A tyrosine on a helix, flanked by a second tyrosine and a run of aliphatic side chains, marks this site on an exonuclease from Moraxellaceae. A nearby strand offers backbone hydrogen bonds.

Target sequence: MNFVTIDVETANSDVGSICQIGLAKYLNGKLIDTYSTLILPQTSFSRQNIEVHGITSSMVKDAPSMYDIYGQILKLGLS

Starting nanobody (VHH): QVQLQESGGGLVQAGGSLRLSCAASEHDDSILLMGWFRQAPGKEREFVAAINVSDGYTYYADSVKGRFTISRDNAKRTQYLQMSSLKPEDTAVYYCAAVKLLLRGGRIVLEFYWGQGTQVTVSS

Folding the sequences together gives this model.
């Protein structure tokens, strides 16, 4: 079975506030590739979430947005 | 499971235009993106264009930017690819695609769903 998992950290309690993603590609149940990046979220950071993962607004100021990441996924043909 | 039906392919002269359509068989809230990929003989399938279902944000491959326009009618669950200034290198089978964002075992997974394809042939 071939698949990709996505793990996320969020800037606040809104599930759409992704500030970091990790991708893991599996071929026949084995991990064959990983990729991770910070994400510029569309909303602000809460102190609570920062304390959990350590990612602050200043760390992501130049990071790609989730829109940019979706574009890369489309162009690379992740399936 | 959602099913995708393409239409609008055909033969056209270089510099001409075509409009492709793709209709989804059912409403599905997990669909994040709808789009188009193409595959020429002997080549890998490649991305062409996509649209975010929820807010209309669009994506284009560099090779088609400025020539192709993707749009969507949410009420009809139909997306359109307007192709203009067509070139012989645009000749391919064009596949409608849906990308679902799913939660499986606590993890976010992307899955691609494909139509059967429609042939576009651009003659010189």
């Amino acid at each position: 079975m071939n698949f990709v998992t996505i793990d996320v950290e969020t800037a606040n309690s809104d599930v759409g506030s992704i500030c970091q993603i990790g991708l893991a590609k599996y071929l026949n149940g084995k991990l064959i590739d990983t990729y991770s990046t910070l994400i510029l979220p569309q909303t602000s950071f809460s102190r609570q979430n920062i304390e959990v993962h350590g990612i602050t607004s200043s760390m992501v100021k130049d990071a790609p947005s989730m829109y940019d990441i979706y574009g890369q996924i489309l162009k690379l043909g992740l399936s | 499971q959602v099913q995708l039906q393409e239409s609008g392919g055909g033969l056209v002269q270089a510099g001409g235009s075509l409009r492709l359509s793709c209709a989804a068989s059912e409403h599905d809230d997990s669909i994040l993106l709808m789009g188009w990929f193409r595959q020429a003989p002997g080549k890998e399938r490649e991305f062409v264009a996509a649209i975010n279902v929820s807010d209309g944000y669009t994506y284009y491959a560099d090779s088609v930017k400025g020539r192709f326009t993707i749009s969507r009618d949410n009420a009809k669950r139909t997306q359109y690819l307007q192709m203009s200034s067509l070139k012989p290198e645009d000749t391919a089978v064009y596949y409608c695609a849906a990308v679902k964002l799913l939660l499986r075992g606590g993890r976010i997974v992307l899955e691609f769903y494909w139509g059967q394809g429609t042939q576009v042939t651009v003659s010189s």

All structures and outcomes here come from computation, and no affinity is measured. Numbering is sequential along each chain, not by antibody convention, and residues belong to the binder unless marked as the target's. Each round mutates the baseline, the best design so far.

## Round 1

For the W32 and L108 variant (L32W, I108L), the interface is predicted to bind better, and both mutations are kept. In CDR1, L32 rests on target Y70, whereas the larger W32 reaches target M66 and I73, plausibly burying more nonpolar surface. CDR3 position 108 keeps its backbone hydrogen bond to target I6 but stops packing against target I6 and V8. Neither mutation is tested alone.

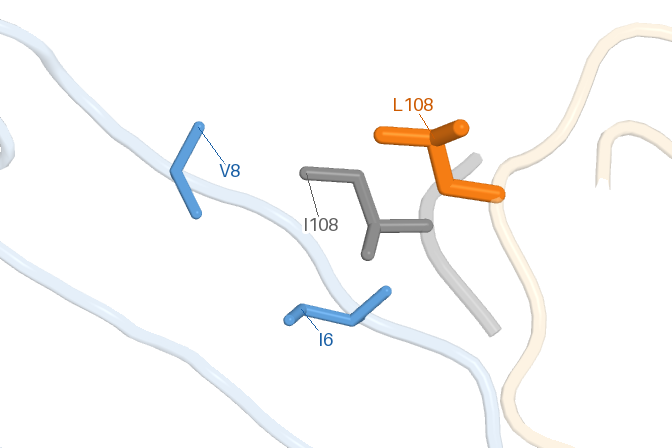
I108L beside target I6 and V8, with the old side chain gray, the new one orange and target residues blue. Each close-up shows one of several predicted models, with close polar atoms joined by dashes; some don't hold up in repeat predictions, and the text doesn't count them.

## Round 2

With Y59M and L101V, the binder is expected to hold the target much like the baseline, which stays. In CDR2, M59 retains the tyrosine's contact with target D68 and adds target Y70. Shortening CDR3 residue 101 removes only a glancing touch on target I6.

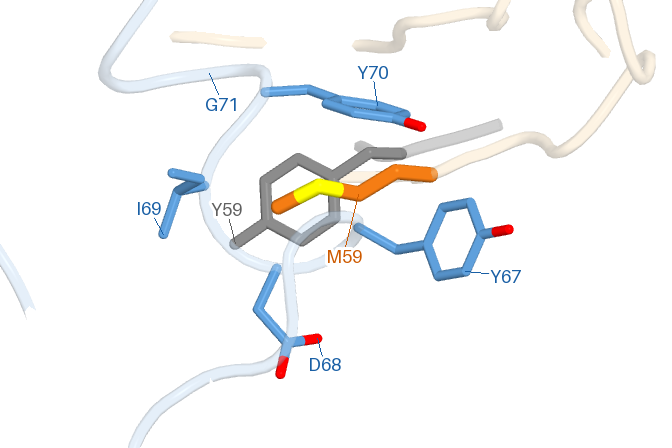
Y59M near target D68 and Y70.

## Round 3

The L33I/Y59M variant shows essentially unchanged predicted binding and is set aside. CDR1 residue 33 extends from target Y70 to target I73 and L74 as well, while residue 59 stays against target D68. The extra contacts bring no evident benefit.

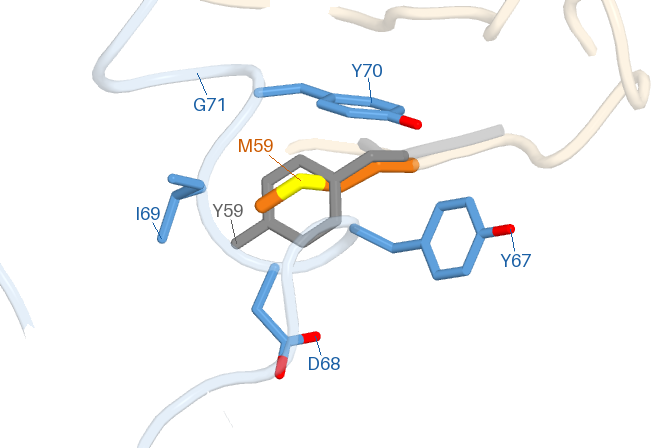
Y59M alongside target residues Y67 to G71.

## Round 4

For the L110K/F112L variant, modelled binding is far worse, and the baseline stands. In the baseline's CDR3, L110 lies against target V4 and I6, and F112 against target V4, L74 and G77. The variant cannot be placed reliably. A charge and a smaller side chain probably suit this hydrophobic patch poorly.

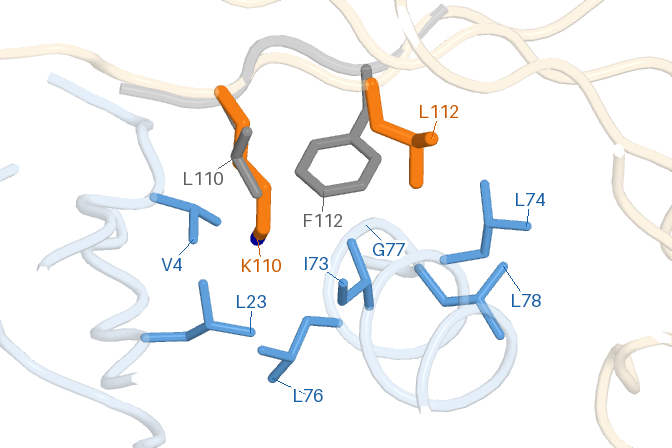
L110K and F112L laid onto the earlier pose, near target V4, I73, L74 and G77.

## Round 5

With D55Y and L101H, the binder is predicted to hold far more loosely, and neither is kept. CDR2 residue D55 had hydrogen-bonded to target Y67, while L101 grazed target I6. No dependable pose emerges, so loss of the carboxylate's hydrogen bond is only a possible cause.

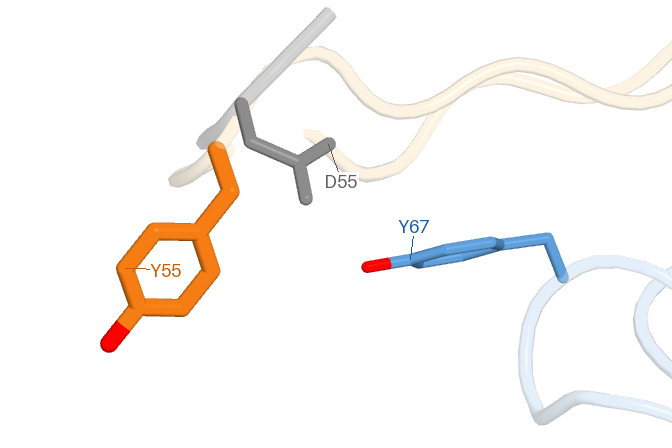
D55Y beside target Y67.

## Round 6

The N52Q/V53P variant shows about the same computed binding, leaving the baseline in place. In CDR2, the longer Q52 preserves the amide's hydrogen bond and packing with target Y70. Residue 53 makes no lasting contact in either form.

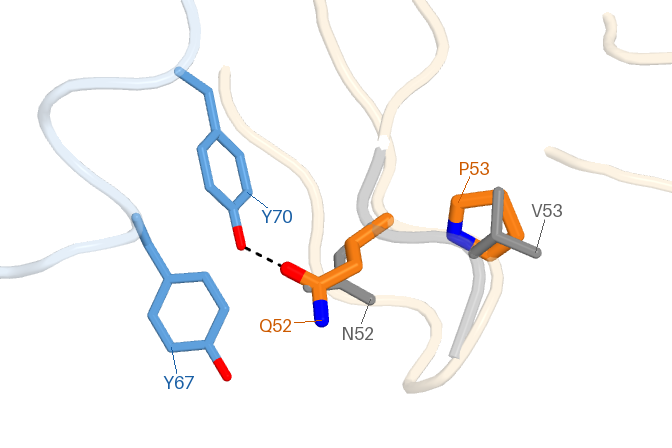
N52Q and V53P with target Y67 and Y70.

## Round 7

For the A97F/F112D variant, predicted binding is far worse, with no trustworthy pose, and both mutations are dropped. A97 in CDR3 only brushes target L74, so a ring there may crowd the interface. D112 would put a charge where phenylalanine covers target V4, L74 and G77.

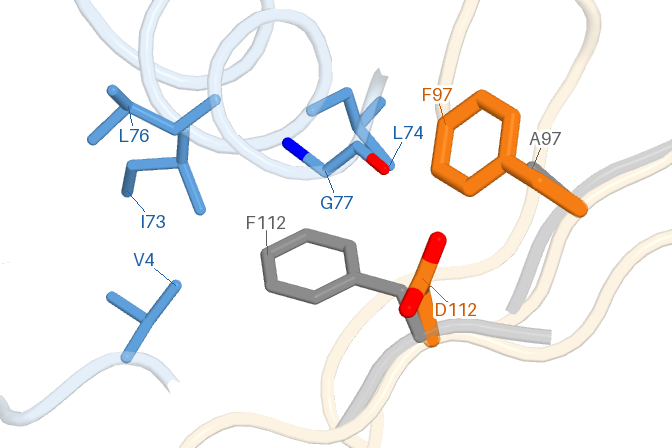
F112D and A97F superposed on the earlier pose, near target V4, L74 and G77.

## Round 8

With Y57V and L110I, the binder is expected to bind far more loosely, and the baseline remains. Valine removes the CDR2 ring that rests on target Y67. Isoleucine moves a side-chain branch next to the backbone that pairs with target V4. Either could spoil the fit, but the variant's placement is uncertain.

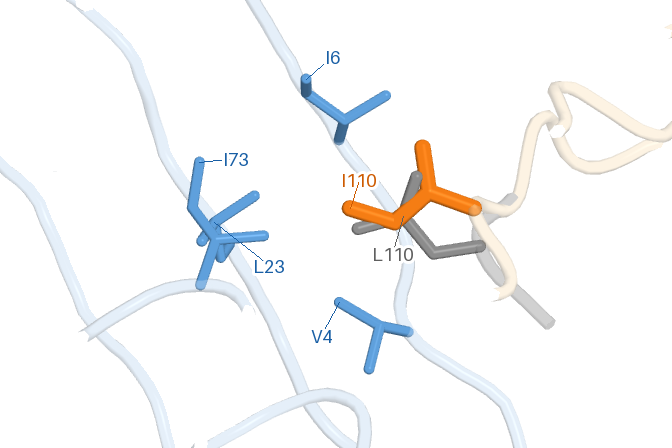
L110I among target V4, I6, L23 and I73.

## Round 9

The N52Q/Y59M/L102P variant shows greatly improved predicted binding and becomes the baseline. Q52 keeps the hydrogen bond to target Y70, residue 59 moves from target D68 onto that ring, and Y57 joins it. CDR3 residue 102 has no stable contact before or after. Because N52Q and Y59M appeared earlier in neutral variants, proline may help by restraining the loop, although the combination could equally be responsible.

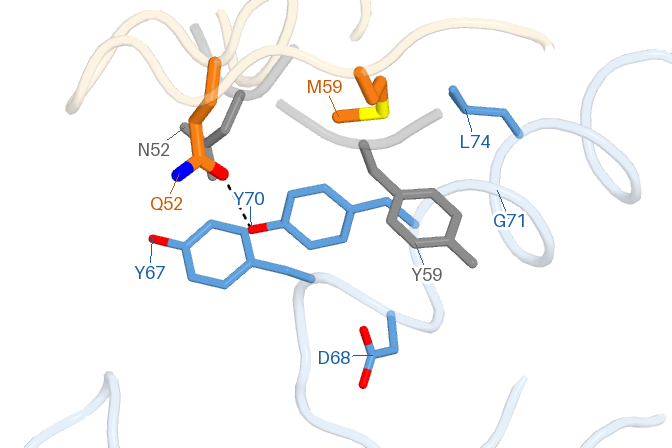
Y59M and N52Q around target D68, Y70 and G71.

## Round 10

For the V99F/R107Y/L108I variant, modelled binding is far worse, and nothing is retained. In the baseline, these CDR3 residues meet target L74, T5 and I6, respectively. Two new rings may crowd the loop, but without a credible pose the cause stays open.

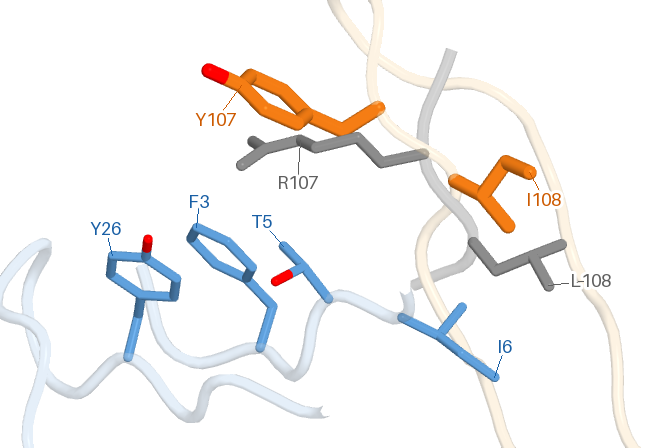
L108I and R107Y near target F3, T5, I6 and Y26.

## Round 11

With Y57L and L110N, the binder is predicted to hold more loosely, so the baseline stays. L57 keeps target Y67 but loses target Y70. N110 preserves backbone pairing with target V4 and adds a hydrogen bond there, yet trades packing on target V4 and I73 for target F3. The pose shifts and Q52 leaves target Y70. The new bond apparently cannot offset these losses.

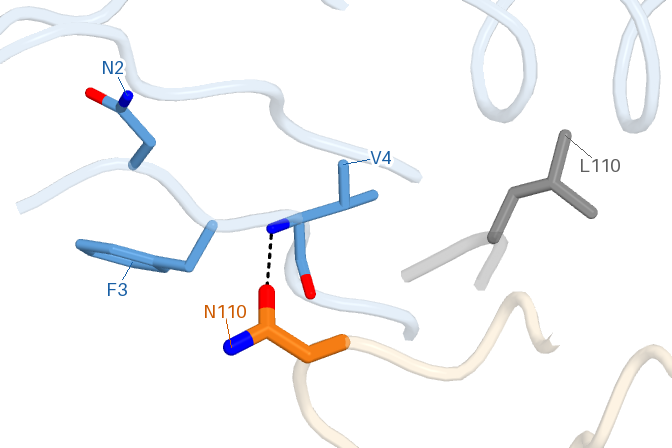
L110N by target N2, F3 and V4, with the old binder laid onto the new pose.

## Round 12

The Q52N/D55S/Y57N variant shows sharply reduced computed binding and is discarded. N52 still hydrogen-bonds to target Y70, and N57 still touches both target tyrosines, but S55 loses the bond to target Y67 and the binder shifts. That loss and the missing ring at 57 plausibly loosen CDR2's hold.

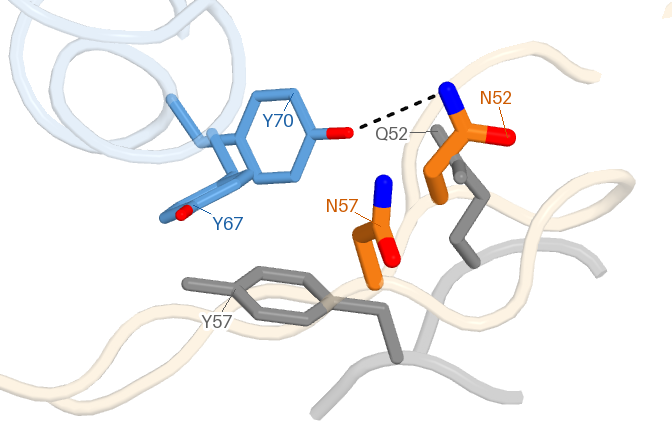
Y57N and Q52N against target Y67 and Y70.

## Round 13

For the L33D/D55K/R107W variant, predicted binding is far worse, no reliable complex emerges, and the baseline holds. Aspartate puts a charge where L33 covers target Y70 and L74. Lysine cannot accept a hydrogen bond from target Y67 as D55 can, and tryptophan adds bulk where R107 meets target T5. Any of these could contribute.

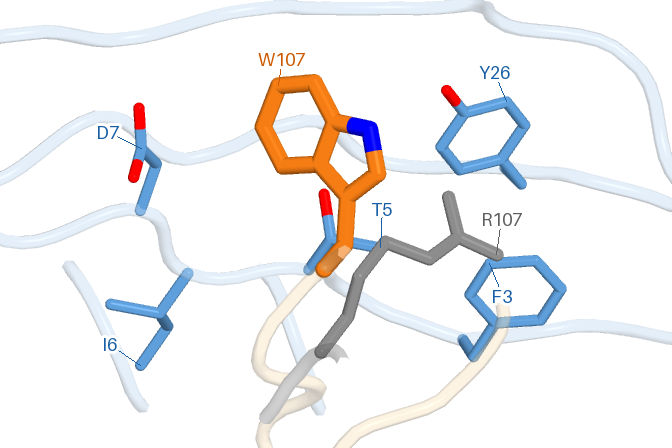
R107W near target T5, D7 and Y26.

## Round 14

With A50I and L101V, the binder is expected to bind more tightly, and both carry forward. A50 in CDR2 has no persistent contact, whereas I50 reaches target L74, which V99 releases. V101 keeps the leucine's contact with target I6. Filling space beside the helix is a plausible explanation, though A50I is not tested alone.

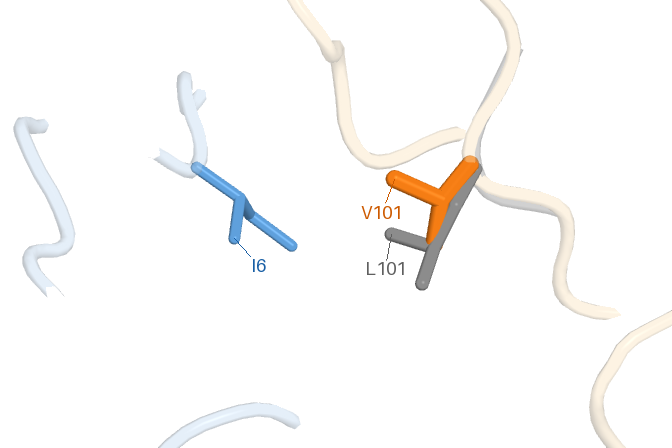
L101V beside target I6.

## Round 15

The W32V/I50D/F112V variant shows greatly reduced predicted binding and is not kept. The valines remove rings that cover target Y70 and I73 (W32) and target L74, G77 and L78 (F112). Aspartate replaces the isoleucine against target L74. Lost hydrophobic cover is a likely cause, though the pose is unresolved.

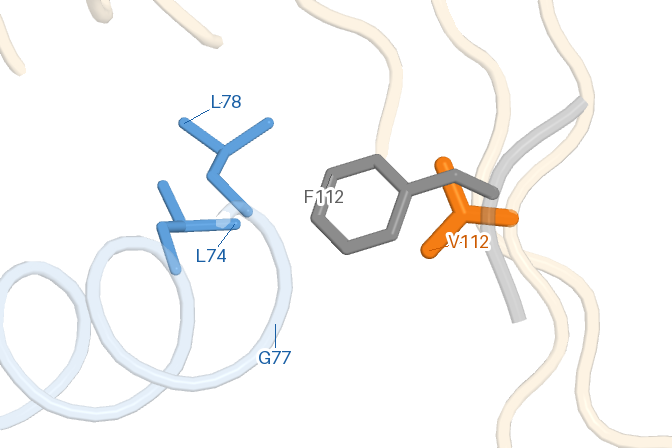
F112V overlaid on the earlier pose, with target L74, G77 and L78.

## Round 16

For the V101I/R107P variant, modelled binding is far worse, and the baseline is unchanged. I101 only skims target I6, and P107 gives up the arginine's contact with target T5. W32 also loses its hydrogen bond to target Y70. Proline may distort the CDR3 segment that runs along the target strand.

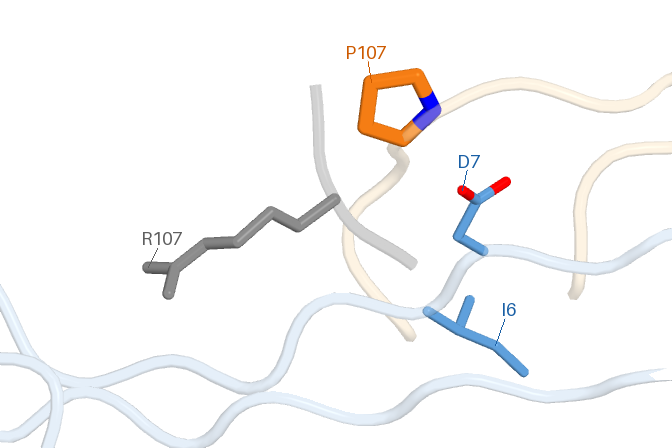
R107P near target I6 and D7, with the old binder superposed on the new pose.

## Round 17

With L33A and L108V, the binder is predicted to hold far more loosely, and both are dropped. L33 rests on target Y70, while L108 packs and pairs with target I6. Shorter side chains may leave gaps at both helix and strand, but no convincing pose confirms this.

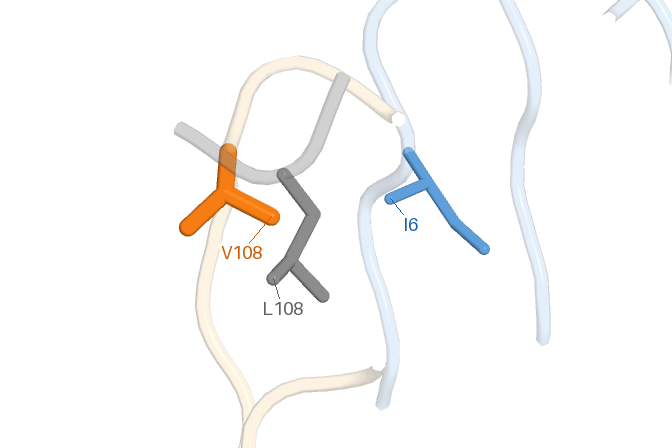
L108V beside target I6.

## Round 18

The W32M/L33I/V101L variant shows much weaker computed binding, lacks a settled pose and is rejected. Methionine removes the indole that hydrogen-bonds to target Y70 and covers target I73. Earlier designs tolerated I33 by target Y70 and L101 by target I6, which makes W32M a suspect without isolating it.

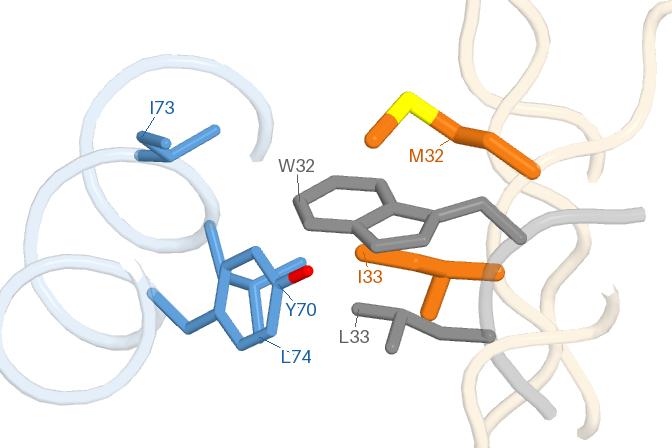
W32M and L33I with target Y70, I73 and L74.

## Round 19

For the W32F/V101L/L108I variant, predicted binding is worse, and the baseline stands. F32 touches target M66 and Y70 but lacks the tryptophan's hydrogen bond and its contact with target I73. L101 and I108 maintain the contacts with target I6, while I50 moves from target L74 to target Y70. Losses along the helix may outweigh a new backbone bond between G106 and target V8.

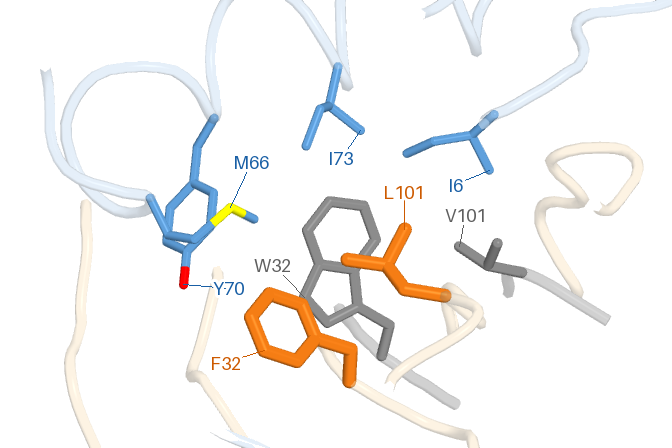
W32F and V101L among target I6, M66, Y70 and I73.

## The resulting design

The best design is that of round 14, which carries L32W, A50I, N52Q, Y59M, L101V, L102P and I108L. It is predicted to bind far better than the start, with a confidently modelled interface.

Final sequence: QVQLQESGGGLVQAGGSLRLSCAASEHDDSIWLMGWFRQAPGKEREFVAIIQVSDGYTMYADSVKGRFTISRDNAKRTQYLQMSSLKPEDTAVYYCAAVKVPLRGGRLVLEFYWGQGTQVTVSS

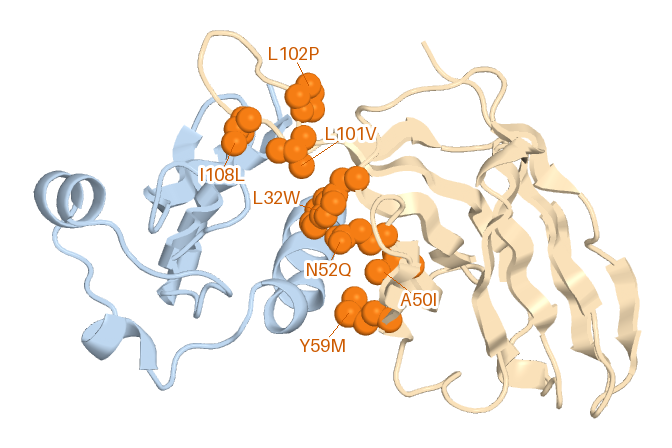
The whole final complex, with the target pale blue, the binder pale orange and side chains that differ from the start as orange spheres.

The predictions favor a binder that holds both helix and strand, although grouped mutations leave individual preferences inferred. Around target Y70, they favor tryptophan at 32 and an amide at 52 for hydrogen bonding, with L33 and M59 packing alongside. Target Y67 is best served by an acceptor such as D55 and a ring at 57. Target L74 and L78 call for nonpolar cover from I50, F112 and framework residues F37, F47 and W114.

Along the strand, leucines at 108 and 110 combine packing with backbone pairing to target I6 and V4, supported by V101, R107 and possibly a loop-restraining P102. The predictions disfavor variants that put charge at 33, 50, 110 or 112, remove the rings at 32, 57 or 112, or replace D55 or R107. Even conservative changes from leucine at 108 or 110 appear only in variants predicted to bind worse.